# An antibody Fv against a Propionibacteriaceae polyketide cyclase family protein

## The starting design and its site

The starting design was an antibody Fv that sat across two helical regions and the adjoining loops of its target, a Propionibacteriaceae protein annotated as "polyketide cyclase / dehydrase and lipid transport". All structures and binding outcomes described here were computed, not measured.

Target sequence: MSLRLEVSRTLRAAPQRVWAELVDWPRQDLWIPFTHVRATSDRTRGLGVRVAALSGFRLGPVPVGLLDRFVITGWTPPVEAVDGGPAELAVLHLGPYFTGEGSFKVHDDPAGCRLVCTEVFTLPGGTERLLRPALPLMRRGFAASLETLAGIVEGPEGADAGGLRSAAA

Starting design: VH: QVQLQQSGPELVRPGASVKISCKASGYTLTRRFINWVKQRPGQGLEWIGWIMHSTGYTKYNEKFKGKATLTVDKSSSTAFMQLSSLTSEDSAVYFCATRIGDALVYWGQGTTVTVSS VL: DIVMTQAAFSNPVTLGTSASISCRSSKSLLSLSGFIYLYWYLQRPGQSPQLLIYRASNRLSGVPDRFSGSGSGTDFALRISRVEAEDVGVYYCGQNLGSLLTFGTGTKLELK

The two are predicted to dock like this:
């Protein structure tokens, strides 16, 4: 039996700007804590791209990494999204720990766009059931990552340097 | 009008610790990173790390791990940086700055830390 | 780490003429998505740094149009047309491509 997590956030940024950060694998480190991400295939964009994410921490003297390998199974950039459909980045998690499907969907919204992150996953030996009581905390963690992403993509386009220049005089 | 107000100058002895504050006014720090930057006298800028105000998550320049500790007090819109085991190399002006998107847009006035025996 | 290199001084300029400040990175700042993560800051004497240009060529709102940024890959320039007295200070380039922000060593703009 799989677990389902879904979090969403309205972003005051163009869909193209949000998409750019979603598919820039090395930059995912900036908004996914404790994680390093890189493409492992020759191609880095489009269907069939293979990606590895390694989340690191220590248990006493022993370094521990949680490897998440995935392949891109859906690739619809905002410029290719038609008929009111969302832009979509879809993945299939290949393990060794995390298996299942994930997606980021970028919907139109009057404020900019709405990002929906969905994960449907299993763990080795069906142990994902043991995580069920922790789902609220896991959702908060995902939401915090999306809040960090919002901080990155809601850029300085609206900021005003004039106040600082005036104060400096 | 956005302002970042830092705590005043610190004169401290080698081996001690110091804690610098950065308080935002006229602006909500929700969804903002508070970055800290070091500038030694007559020298350039060196990034220390950031803390996400709403979550407390941090990233550090590896050079400053163990030296600097970033924290926030969400209720007062205040970020803190603690510098430990101070040496003369830590004598500098320390700035806080908000990151908006991918750029450091609003900067505090700086806090001078002087480490002397 | 990505090393950002600047000359310590620009050529002195006369008020009302143009100036150019160069910055070089040890690694391309062009991301997989096509954005260039290069930023320009000005630190006037006795003041905090202030952002001028983000993502290589975009002026922050309120920055005078006499400031413009350009460049590609590893080579970048900040151009100041019609230099004014208030433009005196140290100019830093910075990068934010990866998880570690780094700054150039700064270029001091001086008037003749």

Numbering is sequential along each chain. Antibody residues carry the prefix VH or VL, and all others belong to the target.

VH covered the C-terminal helix, with VH Phe33 resting on Thr148, Gly151 and Ile152, while VH Asp102 in CDR-H3 formed a salt bridge with Arg17. CDR-L1 lay along the stretch from Arg17 to Arg27 and reached Thr44, and VL Tyr54 leaned on Pro156 and Glu157. Each variant was built on, and compared with, the best design so far, called the baseline.

## CDR-L1 and its neighbors

Changing VL leucine 32 to serine sharply reduced predicted binding. The leucine had rested against Thr44, whereas the variant could not be placed reliably on the target. A small polar side chain probably could not replace that packing.

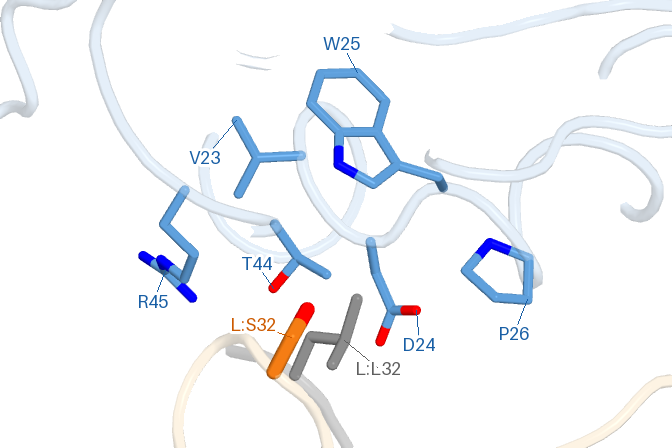
VL leucine 32 to serine near Asp24, Pro26 and Thr44, with the old side chain gray, the new one orange and target residues blue. Throughout, dashed lines are the polar contacts of just the one model drawn; a bond that most other predictions lack is treated as absent in the text.

A variant combining VH isoleucine 100 to glutamine with VL tyrosine 37 to aspartate ranked far lower. The isoleucine had only grazed Gly151 and Glu154 to Pro156, while the tyrosine had hydrogen-bonded to Glu21 and lain against Arg27. No dependable complex emerged. Aspartate may have repelled Glu21, but the two edits were not separated.

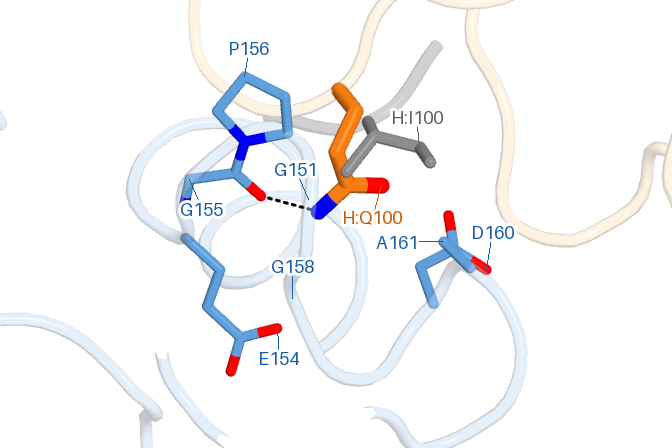
VH isoleucine 100 to glutamine near Gly151, Glu154, Gly155 and Pro156.

The single edit of VL tyrosine 37 to serine was strongly disfavored by the calculation, and the binding mode became uncertain. Serine kept a hydroxyl, but presumably lacked the reach to meet Glu21 and the surface to cover Arg27.

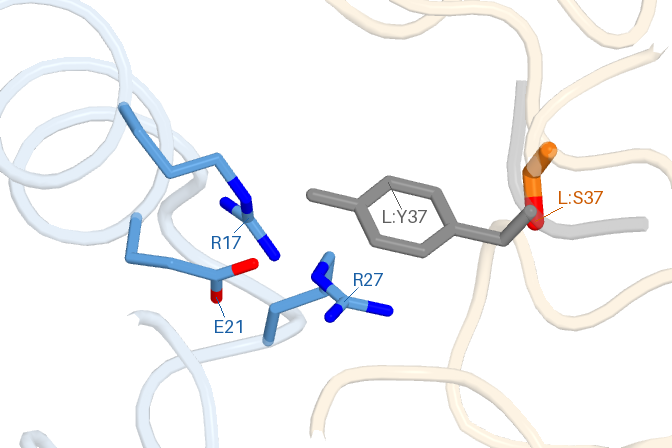
VL tyrosine 37 to serine beside Arg17, Glu21 and Arg27.

With VL leucine 32 to phenylalanine and VL tyrosine 54 to tryptophan, predicted affinity fell steeply. Both edits enlarged side chains already touching the target, the first at Thr44 and the second at Pro156 and Glu157. Crowding was possible, but there was no trustworthy structure in which to locate it.

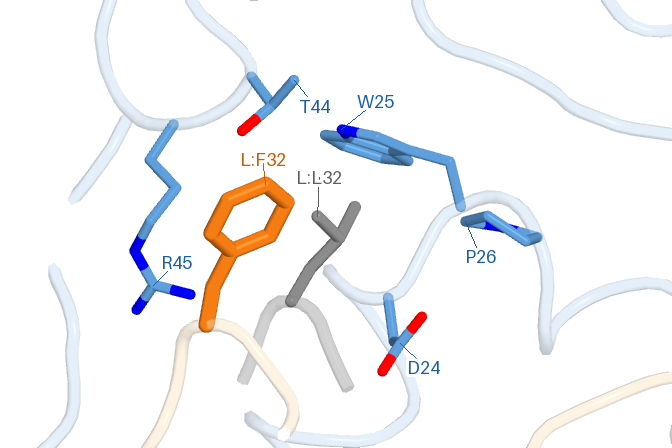
VL leucine 32 to phenylalanine, overlaid on the baseline pose, near Trp25, Pro26 and Thr44.

Changing VL phenylalanine 35 to leucine improved predicted binding, and this variant became the baseline. The ring had pressed on Arg17 and Ala20, which leucine only brushed, and VH Ile100 now met Gly155. The smaller side chain may have let neighboring loops settle more favorably.

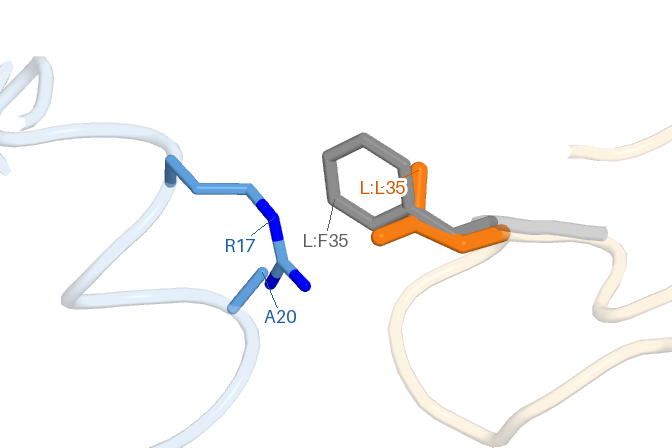
VL phenylalanine 35 to leucine beside Arg17 and Ala20.

## CDR-H3 and the end of the C-terminal helix

The edit of VH glycine 101 to proline was predicted to be harmful. Glycine had made backbone hydrogen bonds with Gly151 and Glu154, whereas proline lay against Ile152, Gly155 and Pro156. Proline has no amide hydrogen and restricts the backbone, and its packing apparently did not repay the lost bonds.

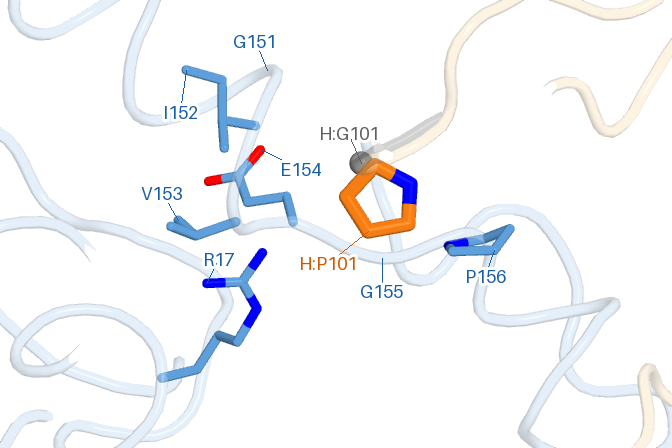
VH glycine 101 to proline beside Arg17 and the segment from Gly151 to Pro156.

Pairing VH arginine 99 to valine with VL tyrosine 54 to glutamine left predicted binding essentially unchanged, and neither was kept. Valine removed a positive charge near Arg27 but made no lasting contact, and glutamine preserved the contact with Pro156. The Fv shifted without net benefit.

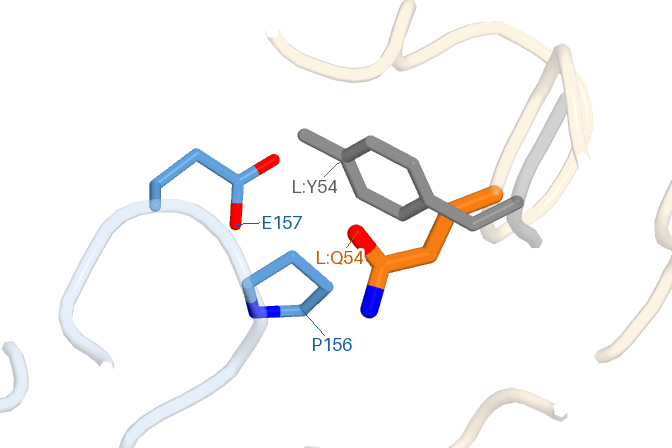
VL tyrosine 54 to glutamine beside Pro156 and Glu157.

## CDR-H1, CDR-H2 and CDR-L1

Changing VH tyrosine 27 to arginine was predicted to be harmless, but was not carried forward. Neither side chain engaged the target steadily, and a new hydrogen bond elsewhere, from VL Ser33 to Asp24, brought no evident advantage.

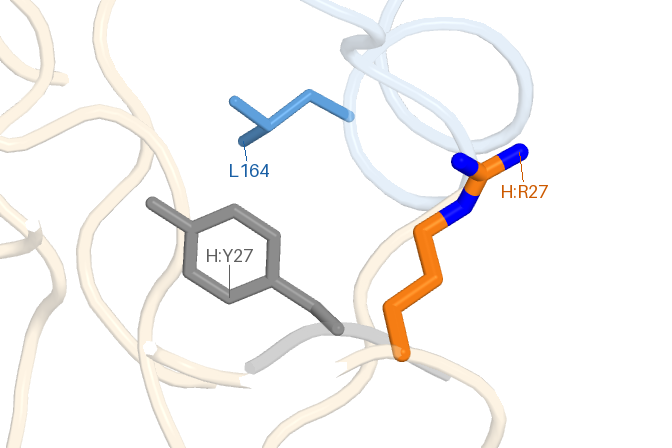
VH tyrosine 27 to arginine, shown with Leu164.

The edit of VL tyrosine 37 to serine, repeated on the current baseline, again ranked far lower. Here the tyrosine had hydrogen-bonded to both Glu21 and Arg27 while lying against the latter. Without it no reliable arrangement was found, reinforcing the case for a long aromatic side chain with a polar tip.

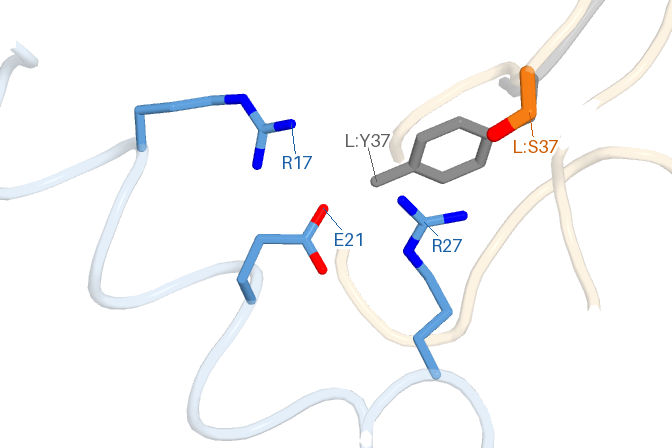
VL tyrosine 37 to serine, shown with Arg17, Glu21 and Arg27.

When VH tyrosine 57 to valine accompanied VL leucine 32 to phenylalanine, predicted affinity fell. Valine gave up the tyrosine's contacts with Pro33 and Ala144. Phenylalanine extended the leucine's packing on Asp24 and Pro26 to Trp25 and Thr44, and its backbone hydrogen bond moved from Asp24 to Arg45. The loss in VH may have dominated, although neither edit was tested alone.

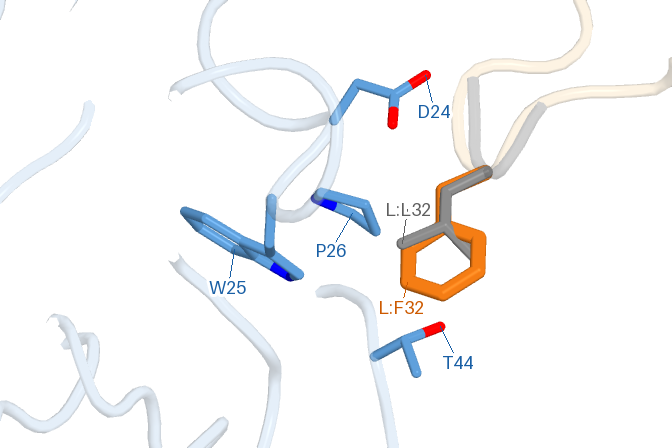
VL leucine 32 to phenylalanine among Asp24, Trp25, Pro26 and Thr44.

A variant changing VH tyrosine 27 to asparagine ranked about level with the baseline and was set aside. This position again made no steady contact, which probably explained its tolerance.

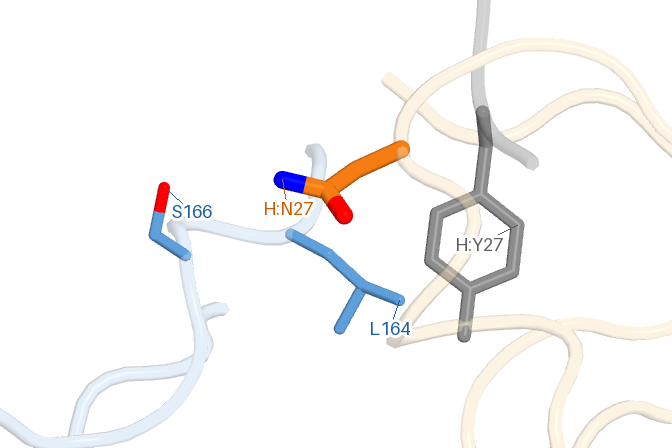
VH tyrosine 27 to asparagine, shown with Leu164 and Ser166.

Changing VH phenylalanine 33 to lysine was predicted to be very harmful. The ring had covered Thr148, Gly151 and Ile152, and the variant had no well-defined position on the target. Burying a charge against this largely nonpolar patch was probably costly.

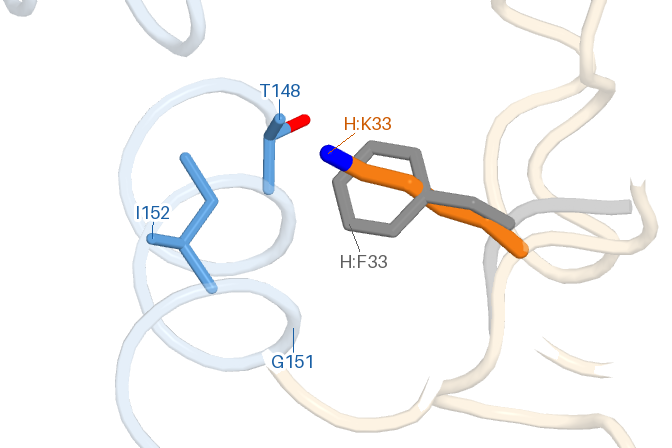
VH phenylalanine 33 to lysine facing Thr148, Gly151 and Ile152.

The edit of VH phenylalanine 33 to serine reduced predicted binding, though less severely. Serine held no steady contact with the target, and VH Met52 also lost touch with Glu147. The small polar residue seemingly left the patch uncovered without incurring the penalty of a charge.

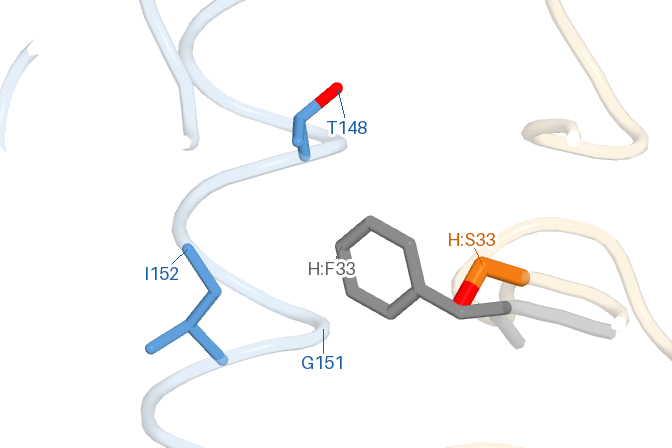
VH phenylalanine 33 to serine facing Thr148, Gly151 and Ile152.

## CDR-H3 and its flanking loops

With VH alanine 103 to tyrosine, predicted binding was about unchanged, and the alanine was retained. The ring turned a glancing contact with Pro156 into fuller packing and the Fv shifted, but the added contacts did not translate into a higher rank.

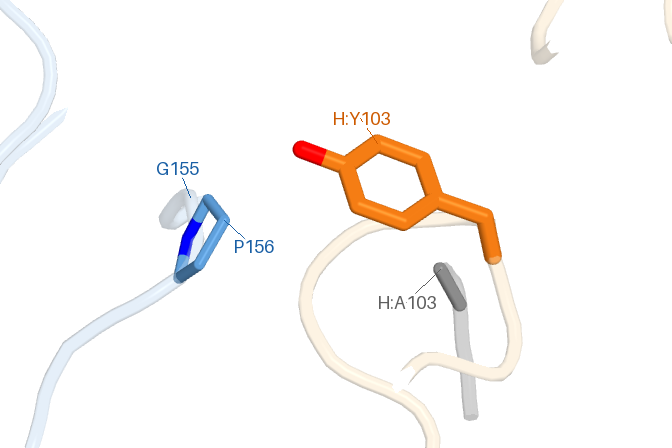
VH alanine 103 to tyrosine beside Gly155 and Pro156.

Changing VH phenylalanine 33 to isoleucine raised predicted affinity, and the edit joined VL Leu35 in the baseline. Of the ring's partners, isoleucine kept only Gly151. The Fv moved, however, so that VH Arg32 formed a salt bridge with Asp160, VH Arg31 met Arg12 and VH Lys59 met Leu30. Taken with lysine and serine, this suggested that the position needed a hydrophobic side chain but not a ring.

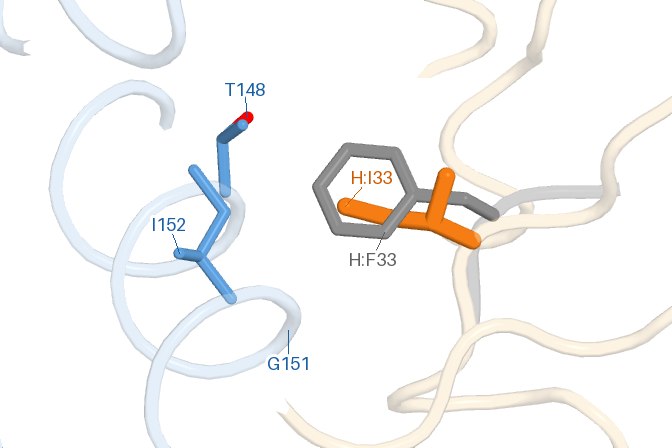
VH phenylalanine 33 to isoleucine facing Thr148, Gly151 and Ile152.

A variant combining VH isoleucine 100 to serine with VL leucine 32 to tyrosine was favored by the calculation, and both edits entered the baseline. Serine touched Pro156 where isoleucine had touched Gly155. Tyrosine kept the leucine's contacts with Pro26, Thr44 and Arg45, reached Trp25, and exchanged packing on Asp24 for a backbone hydrogen bond. The Fv shifted again, bringing VH Ile33 and VH Trp50 onto Leu30 and breaking the salt bridge to Asp160. Neither edit could be credited alone.

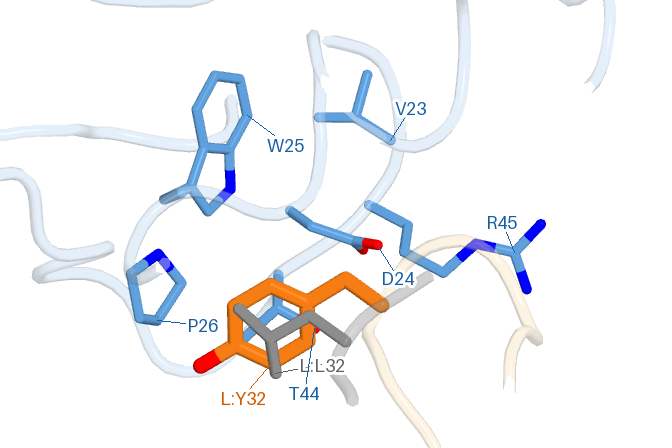
VL leucine 32 to tyrosine among Asp24, Trp25, Pro26, Thr44 and Arg45.

The edit of VH aspartate 102 to threonine greatly reduced predicted binding. Aspartate had formed a salt bridge with Arg17 and a backbone hydrogen bond with Ile152. Threonine bonded to Glu157 instead, while VH Tyr57 lost Asp29 and VL Tyr37 lost its bond to Asp24. The new contacts apparently could not substitute for the charge pairing with Arg17.

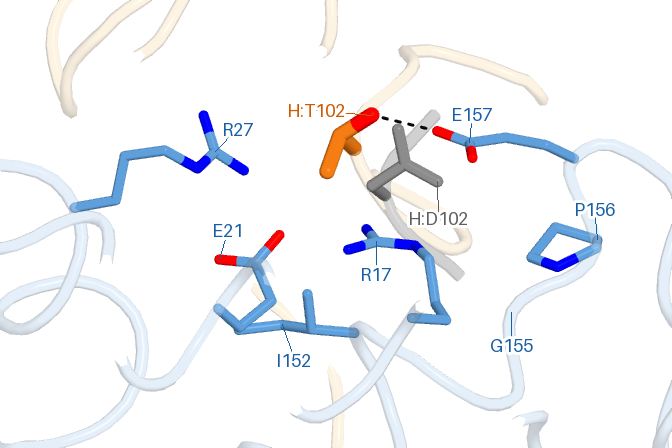
VH aspartate 102 to threonine near Arg17, Ile152 and Glu157.

## The interface as a whole

The best design carried VH phenylalanine 33 to isoleucine, VH isoleucine 100 to serine, VL leucine 32 to tyrosine and VL phenylalanine 35 to leucine. It ranked far higher than the starting design, and its interface was predicted with confidence.

Final design: VH: QVQLQQSGPELVRPGASVKISCKASGYTLTRRIINWVKQRPGQGLEWIGWIMHSTGYTKYNEKFKGKATLTVDKSSSTAFMQLSSLTSEDSAVYFCATRSGDALVYWGQGTTVTVSS VL: DIVMTQAAFSNPVTLGTSASISCRSSKSLLSYSGLIYLYWYLQRPGQSPQLLIYRASNRLSGVPDRFSGSGSGTDFALRISRVEAEDVGVYYCGQNLGSLLTFGTGTKLELK

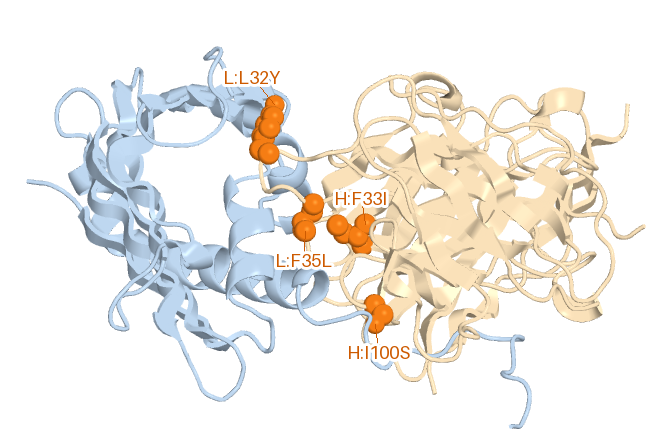
The whole final complex, with the target pale blue, the Fv pale orange and side chains that differ from the start as orange spheres.

For this target, the predictions favored an interface anchored by the acidic VH Asp102 opposite Arg17, the ring and hydroxyl of VL Tyr37 against Arg27, and the backbone of VH Gly101 bonded to Gly151. They preferred aliphatic side chains to phenylalanine at VH position 33, finally against Leu30, and at VL position 35, beside Ala20. On the weaker evidence of paired edits, they also favored VL Tyr32 over Trp25, Pro26 and Thr44 together with a small VH Ser100, and the retention of VH Tyr57 near Pro33.

The calculation disfavored lysine or serine at VH position 33, serine at VL positions 32 and 37, proline at VH position 101 and threonine at VH position 102. Edits at VH position 27 and extra bulk at VH position 103 offered no predicted gain. Overall, the predictions favored keeping the polar anchors intact and adjusting the shape of the packing residues around them.